Biochemist: Which surface does this minibinder cover? The target is a DSBA-like thioredoxin domain-containing protein from Sordariomycetes.

The target sequence: MARITIEVVFDFVCAWCFVGKRQLERALELYRKTYPGGKQDNIVVTWRPYFLNYNLVGNSVDKSELAKTKLSDMDSKTQAALTRRMEQIGRGVGINFNWGGRIGNTRNAHRLVYASREKGQEVEDALVEALFRAYHELEQDISDSGVLRTIAVEAGLDEQQADEMLGLSSLGEEVNAEAEAQKQRVGGVGVPCFFVQRDEKVGGAMDALELMDAIVRAKQQAKDDDPS

The starting binder: MPLEELIEALDELMKKIKKKNKQYYYEIQDFSNDVKYFDFDEEELKFLKKLAKRAEGSPEGLEELMKQIKKQSRKFYSFGNPEERKFFKL

The predicted pose of the binder on its target:
């Protein structure tokens, strides 16, 4: 029986990060089903903040308006092909991507995830899932405090906890500091980025088979360090 | 129906290896569940079916199939070029 920690550095507006959650789930299922003793292992997954839109301040904006400025040098044929590719990937992992709605900073969404850690992994996972779905499938504005409060309560946070962490400035400072540390740690590989046993970085792809291999290596290293 | 034929070939292979290689069994199952969402043309599907049939007959064929499956899975779930990264982070 081993303890295996997996940290996922991510942002909610990143479509690849949502796919990464699904691929990690597949990797965990594969590991537990196939690796000797894997079902009894204690696997802890922690979701760590990354801000893709650090400089967005104020109210959210229409996603199509932001796309006009950020993708001005990309023709419509290329954009359509990329959309089809992600929709195909999504269908493969149970995500029905929709591309409309509003985009803003994700600091408050990450504050909720940070606070949810003390409620346990089941609540943290449910919150991350619900926020990903709200943004990518339901086209909801996850920079909006009312939207966030509703999602947080549905995921298992109480109303007082949700209200407190959305208003608590010291929690915001902690989340910002963690996001900066994770940005340094991730480097140029980008998000999603997985850290297995703190030090093994898995990035550049979200392949469940590659993640499975990293978990196996972590188990093998744990046996070598404690051969009892 | 090249897609159905590939899935059937993978299913037959899986039955034969389930007790012999549990890891490959579930890796093939995972790929088989995804394959309908990959944008393979008929030539690619026929190629993969041929590899699946060869895998039934030899350990070398099984290793070749698994190599191809992992290659295609990583390609499908890869971040892609800078344009893909830029596009999907909005």
């Amino acid at each position: 029986m081993a303890r295996i920690t997996i940290e996922v550095v991510f942002d909610f507006v990143c479509a690849w990060c949502f796919v990464g959650k699904r691929q990690l789930e597949r990797a965990l299922e594969l590991y537990r089903k196939t690796y000797p003793g894997g079902k009894q292992d204690n696997i802890v997954v922690t979701w760590r903040p990354y801000f893709l839109n650090y400089n967005l301040v104020g109210n959210s904006v229409d996603k199509s308006e932001l796309a006009k400025t950020k993708l001005s040098d990309m023709d419509s044929k290329t954009q359509a092909a990329l959309t089809r590719r992600m929709e195909q990937i999504g269908r493969g992992v149970g995500i029905n991507f929709n591309w409309g709605g509003r985009i803003g900073n994700t600091r408050n969404a990450h504050r909720l995830v940070y606070a949810s850690r003390e409620k346990g992994q089941e609540v943290e996972d449910a919150l991350v899932e619900a926020l990903f779905r709200a943004y990518h499938e339901l086209e909801q504005d996850i920079s909006d405090s009312g939207v966030l409060r509703t999602i947080a309560v549905e995921a298992g946070l109480d109303e007082q906890q949700a209200d407190e962490m959305l208003g608590l400035s010291s929690l915001g400072e902690e989340v910002n500091a963690e996001a900066e540390a994770q940005k340094q740690r991730v480097g140029g590989v980008g998000v999603p980025c997985f850290f297995v046993q703190r030090d093994e970085k898995v990035g550049g792809a979200m392949d469940a088979l590659e993640l499975m291999d990293a978990i196996v290596r972590a188990k093998q290293q744990a046996k070598d360090d404690d051969p009892s | 129906m090249p897609l159905e034929e590939l899935i059937e070939a993978l299913d037959e292979l899986m039955k034969k290896i389930k007790k012999k290689n549990k890891q490959y069994y579930y890796e093939i199952q995972d790929f088989s569940n995804d394959v309908k969402y990959f944008d393979f043309d008929e030539e690619e599907l026929k190629f993969l079916k041929k590899l699946a049939k060869r895998a039934e007959g030899s350990p070398e064929g099984l290793e070749e199939l698994m190599k191809q499956i992992k290659k295609q899975s990583r390609k499908f779930y890869s971040f892609g070029n800078p344009e893909e990264r830029k596009f999907f982070k909005l």

Structural biologist: A broad, mostly helical one, with hydrophobic target residues such as Trp16, Leu82 and Ile89 among charged ones such as Arg26 and Arg85. All structures and outcomes here are computed, not measured.

Biochemist: Step one mutates the binder's Glu84 to Ile, Phe87 to Met and Leu90 to Phe. Good or bad for binding?

Structural biologist: Very bad, by prediction, so the parent sequence stays. Glu84 originally pairs with target Arg85, while Phe87 and Leu90 lie against target Leu71. The variant has no reliable bound model, so its contacts cannot identify a culprit.

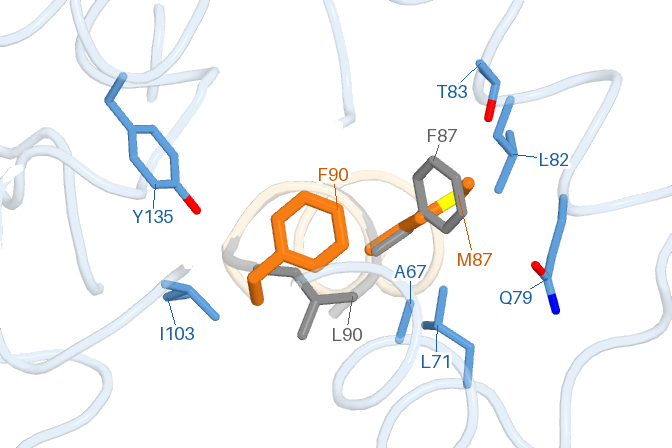
Leu90 to Phe and Phe87 to Met near target Leu71 and Leu82, with old side chains gray, new ones orange and target residues blue. In every panel, a dashed line is a polar contact in that particular model; only those that persist from model to model count as bonds in the text.

Biochemist: Does Lys89 to Glu leave binding unchanged?

Structural biologist: No, predicted binding rises sharply, and this becomes the parent sequence. Either side chain touches target Leu52 from a binder loop. Elsewhere, binder Arg85 gains a hydrogen bond to the backbone of target Gly188. The charge reversal may suit the local electrostatics, but the contacts hardly explain so large a gain.

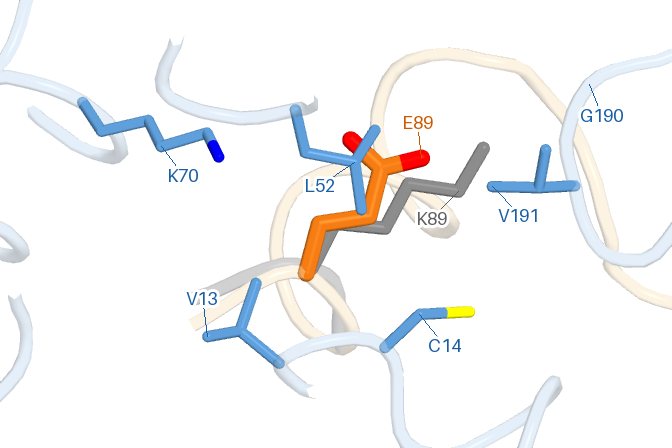
Lys89 to Glu near target Leu52 and Lys70.

Biochemist: Would a variant with Phe79 to Tyr, Glu84 to Asn and Glu89 to Asp outcompete the parent sequence?

Structural biologist: No, it is predicted to lose badly and is dropped. Tyr79 hydrogen-bonds to the backbone of target Val191, but loses Phe79's backbone bond to target Gly204 and its packing on Pro192 and Ala205. Asn84 and Asp89 keep their neighbors, target Leu82 and Leu52. Any of the three mutations could be responsible.

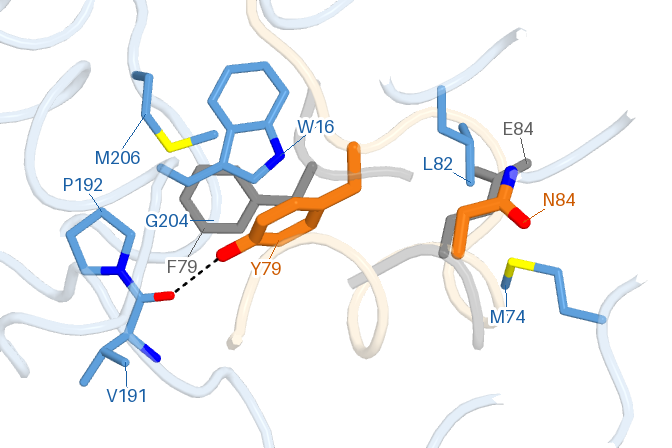
Phe79 to Tyr and Glu84 to Asn near target Trp16, Leu82 and Val191.

Biochemist: True or false: Tyr26 to Glu, Asp30 to Leu and Ser73 to Met together weaken binding.

Structural biologist: False, predicted binding strengthens, and all three enter the parent sequence. Glu26, in the binder's second helix, adds a salt bridge to target Lys33. Nearby, Leu30 rests against target Arg26, giving up the aspartate's salt bridge. Met73 trades a hydrogen bond to target Asp207 for packing on Asp207 and Leu209. The new charge pair and added nonpolar contact may share the credit.

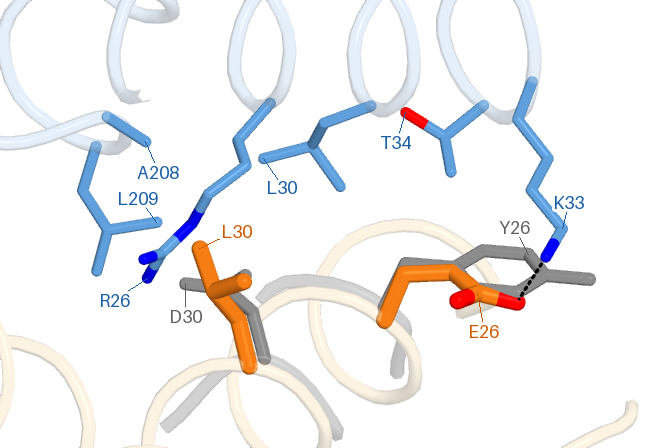
Tyr26 to Glu and Asp30 to Leu near target Arg26, Lys33 and Thr34.

Biochemist: Are Gln23 to Lys, Phe79 to Pro and Phe87 to Ala good or bad for binding?

Structural biologist: Good, the models say, and this is the new parent sequence. Lys23 stays against target Met212 and gains a salt bridge to Asp213. Pro79 keeps only target Trp16 from the phenylalanine's many partners, and Ala87 scarcely reaches target Leu71, Met74 and Leu82. Proline might stiffen its loop, but the contacts leave unclear why losing so much packing is affordable.

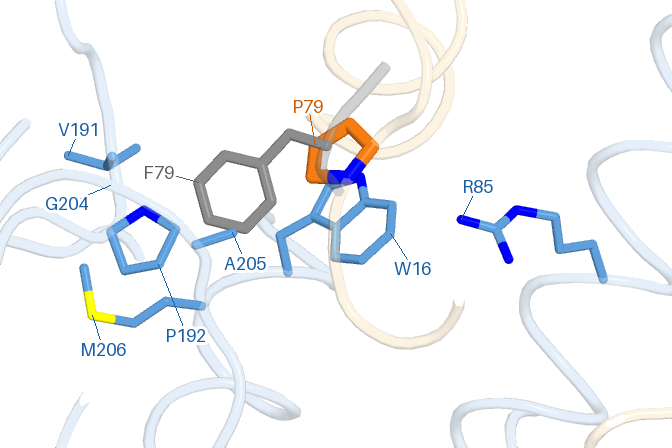
Phe79 to Pro near target Trp16, Pro192 and Met206.

Biochemist: Do Ser32 to Lys, Phe76 to Gln and Pro82 to Glu leave binding unchanged?

Structural biologist: Yes, essentially unchanged in the prediction, so the parent sequence stands. Binder positions 32 and 82 have no lasting contact before or after. Gln76 loses the ring's packing on target Gln88 and Ile89 but keeps the hydrogen bond to target Arg85, which uses the binder's backbone and so needs no particular side chain.

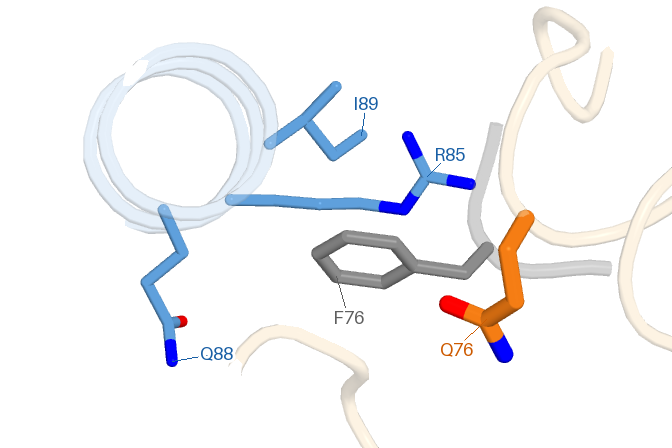
Phe76 to Gln near target Arg85, Gln88 and Ile89.

Biochemist: Would the Glu27 to Asp variant outcompete the parent sequence?

Structural biologist: Plausibly not; they look evenly matched in the models, and Glu27 stays. Both residues touch target Leu209. The shorter aspartate avoids a close approach to the like charge of target Asp213, with no evident benefit.

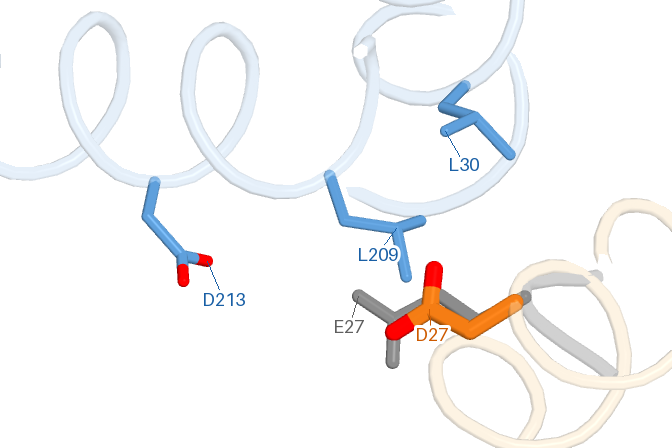
Glu27 to Asp near target Leu209 and Asp213.

Biochemist: True or false: Tyr77 to Trp makes a weaker binder.

Structural biologist: False; predicted binding barely shifts, and the tyrosine is kept. From the fourth helix, it lies against target Gln23, Ile89, Val93 and Asp207. Tryptophan holds those contacts and adds target Arg26 and Gly92, so the site seems to accept a larger ring without rewarding it.

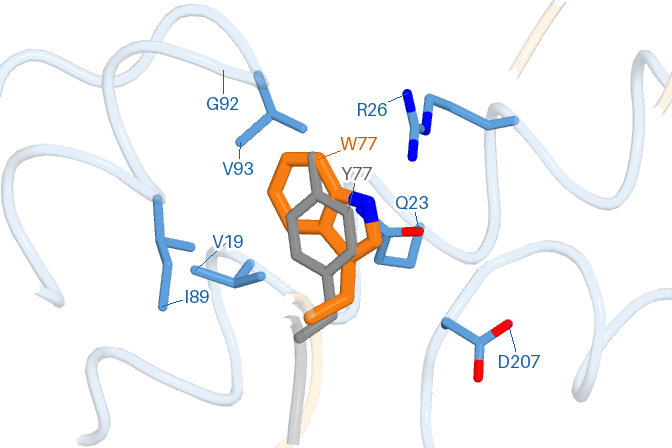
Tyr77 to Trp among target Gln23, Arg26, Ile89 and Val93.

Biochemist: Good or bad for binding: Glu26 to Ser, Leu30 to Tyr and Tyr77 to Ile?

Structural biologist: Bad, with a large predicted loss, and none is kept. Ser26 gives up the salt bridge to target Lys33. Tyr30 still touches target Arg26 and adds a hydrogen bond to Glu29. Ile77 leaves the tyrosine's site for target Trp16 and Met206. Perhaps that site needs an aromatic ring's reach, though the lost bridge could matter too.

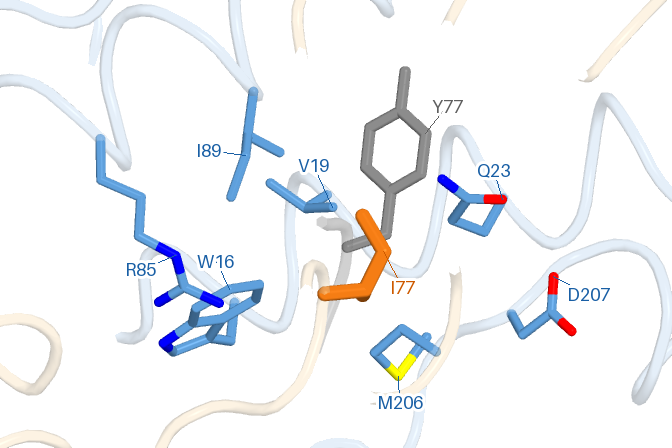
Tyr77 to Ile near target Trp16, Gln23, Ile89 and Met206.

Biochemist: Is binding unchanged by Lys23 to Glu, Glu83 to Val and Lys86 to Glu?

Structural biologist: Yes, it is predicted to be about the same, so we keep the parent sequence. Glu23 replaces the salt bridge to target Asp213 with a like-charge encounter. Val83 only grazes target Met74, where the glutamate packs, and Glu86 loses a faint touch on target Leu71. That tolerance argues against the Lys23 bridge being essential.

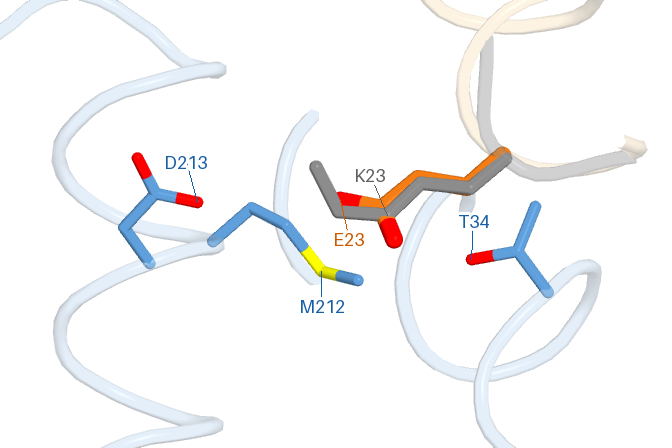
Lys23 to Glu near target Met212 and Asp213.

Biochemist: Would Arg74 to His let the binder outcompete its parent sequence?

Structural biologist: Plausibly not; the prediction is roughly a tie, and Arg74 remains. Its salt bridge to target Glu210 becomes a hydrogen bond, and the histidine's backbone bonds to target Asp207. One polar arrangement apparently substitutes for the other.

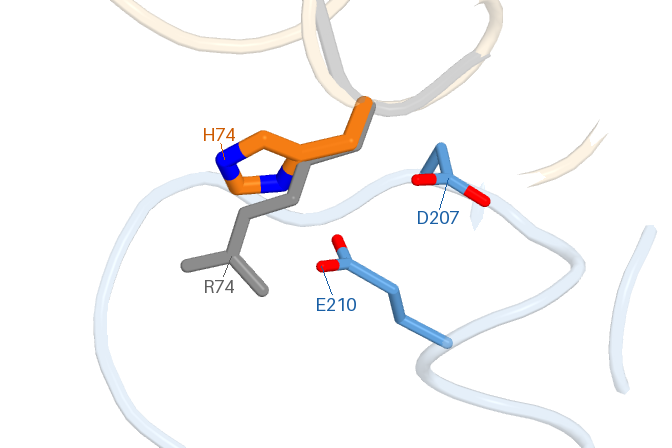
Arg74 to His near target Asp207 and Glu210.

Biochemist: True or false: Lys22 to Glu weakens binding.

Structural biologist: False; computed binding hardly moves, and Lys22 is retained. It hydrogen-bonds to the backbone of target Lys33, whereas glutamate just brushes Lys33 and Thr34. That bond probably contributes little.

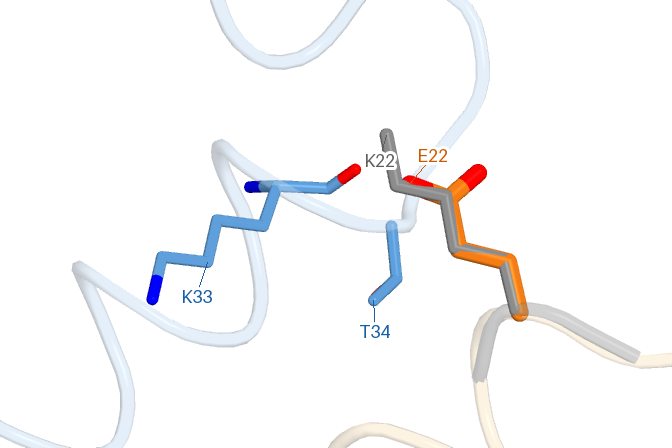
Lys22 to Glu near target Lys33 and Thr34.

Biochemist: Is Leu90 to Arg good or bad for binding?

Structural biologist: Neither, by prediction, so leucine stays. This terminal residue exchanges packing on target Leu66, Ala67 and Lys70 for Leu71. Its backbone still bonds to target Val13 and Tyr135, which may be why such a different side chain is tolerated.

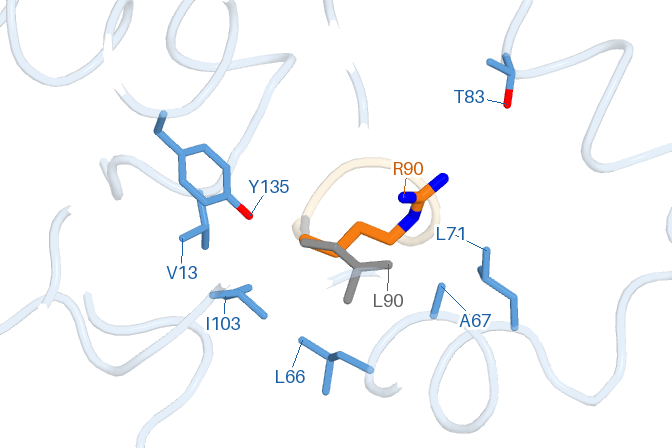
Leu90 to Arg near target Val13, Leu71 and Tyr135.

Biochemist: Do Leu30 to Glu, Tyr37 to Leu and Glu84 to Val leave binding unchanged?

Structural biologist: No, predicted binding falls steeply, and the variant is discarded. The binder shifts on the target. Glu30 leaves target Arg26 to pair with target Arg85, and Leu37 meets target Thr78 instead of Gln88, Arg91 and Gly92. Val84 keeps target Trp16 but loses Leu82 and the salt bridge to Arg85. With the whole pose moving, no single mutation can be blamed.

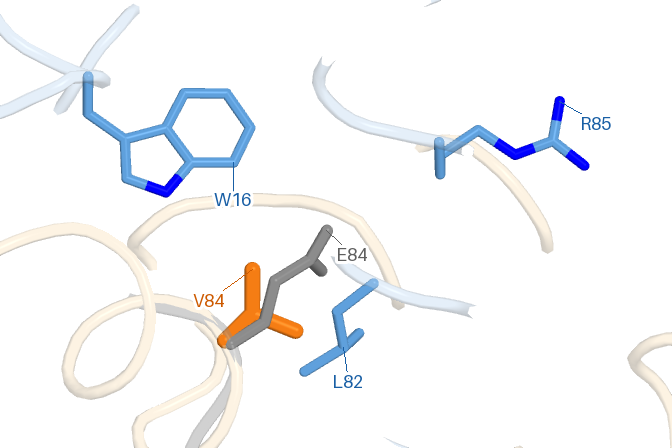
Glu84 to Val near target Trp16, Leu82 and Arg85.

Biochemist: Would Arg85 to Leu, Ala87 to Val and Leu90 to Phe together outcompete the parent sequence?

Structural biologist: Plausibly not; they are modelled as about equal, and the parent sequence holds. Binder Leu85 settles against target Trp16, which the arginine barely reaches, and Val87 makes firmer contact with target Leu71 and Met74. Phe90 adds target Leu71 and keeps the backbone bond to Val13, but loses the one to Tyr135. Its tolerance here suggests that Phe90 alone does not explain step one, although the surrounding sequence differs.

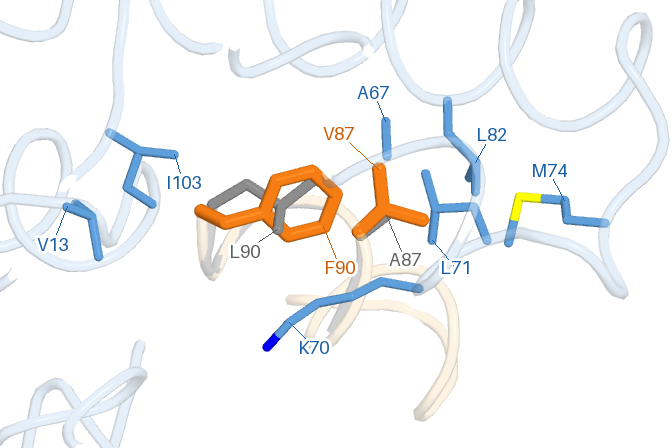
Leu90 to Phe and Ala87 to Val near target Val13, Leu71 and Met74.

Biochemist: Which design comes out best overall?

Structural biologist: The one from step five, with a confidently modelled interface and far better predicted binding than the start. It carries Gln23 to Lys, Tyr26 to Glu, Asp30 to Leu, Ser73 to Met, Phe79 to Pro, Phe87 to Ala and Lys89 to Glu.

Its sequence is: MPLEELIEALDELMKKIKKKNKKYYEEIQLFSNDVKYFDFDEEELKFLKKLAKRAEGSPEGLEELMKQIKKQMRKFYSPGNPEERKAFEL

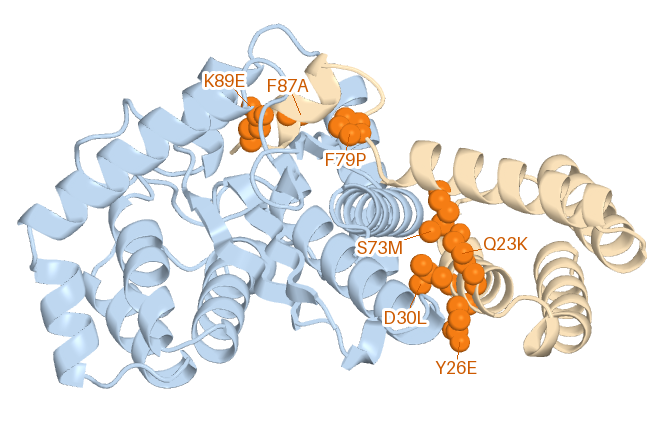
The whole final complex, with the target pale blue, the binder pale orange and side chains that differ from the start as orange spheres.

Biochemist: So what does this target want from a binder?

Structural biologist: The predictions favor glutamate over lysine at binder position 89, the only gain traced to a single mutation. They also favor Glu26, Leu30 and Met73 as a group, facing target Lys33, Arg26 and Leu209, and the combination of Lys23, Pro79 and Ala87.

The modelled interface also rests on an aromatic residue at 77 against target Ile89 and Val93, Tyr37 against target Arg91 and Gly92, and Glu84 beside target Arg85. Binder Phe88 against target Met86 and Trp99, and Asp34 paired with target Arg26, contribute contacts but are untested. Positions 76 and 90 hydrogen-bond through their backbones and accept varied side chains, while 22, 23, 27 and 74 tolerate the substitutions tried.

The predictions counsel against replacing Glu84 or removing the rings at 37 and 77. Every such variant fares far worse, though always in company with other mutations. Extra bulk alone, as with Trp77, brings no predicted gain.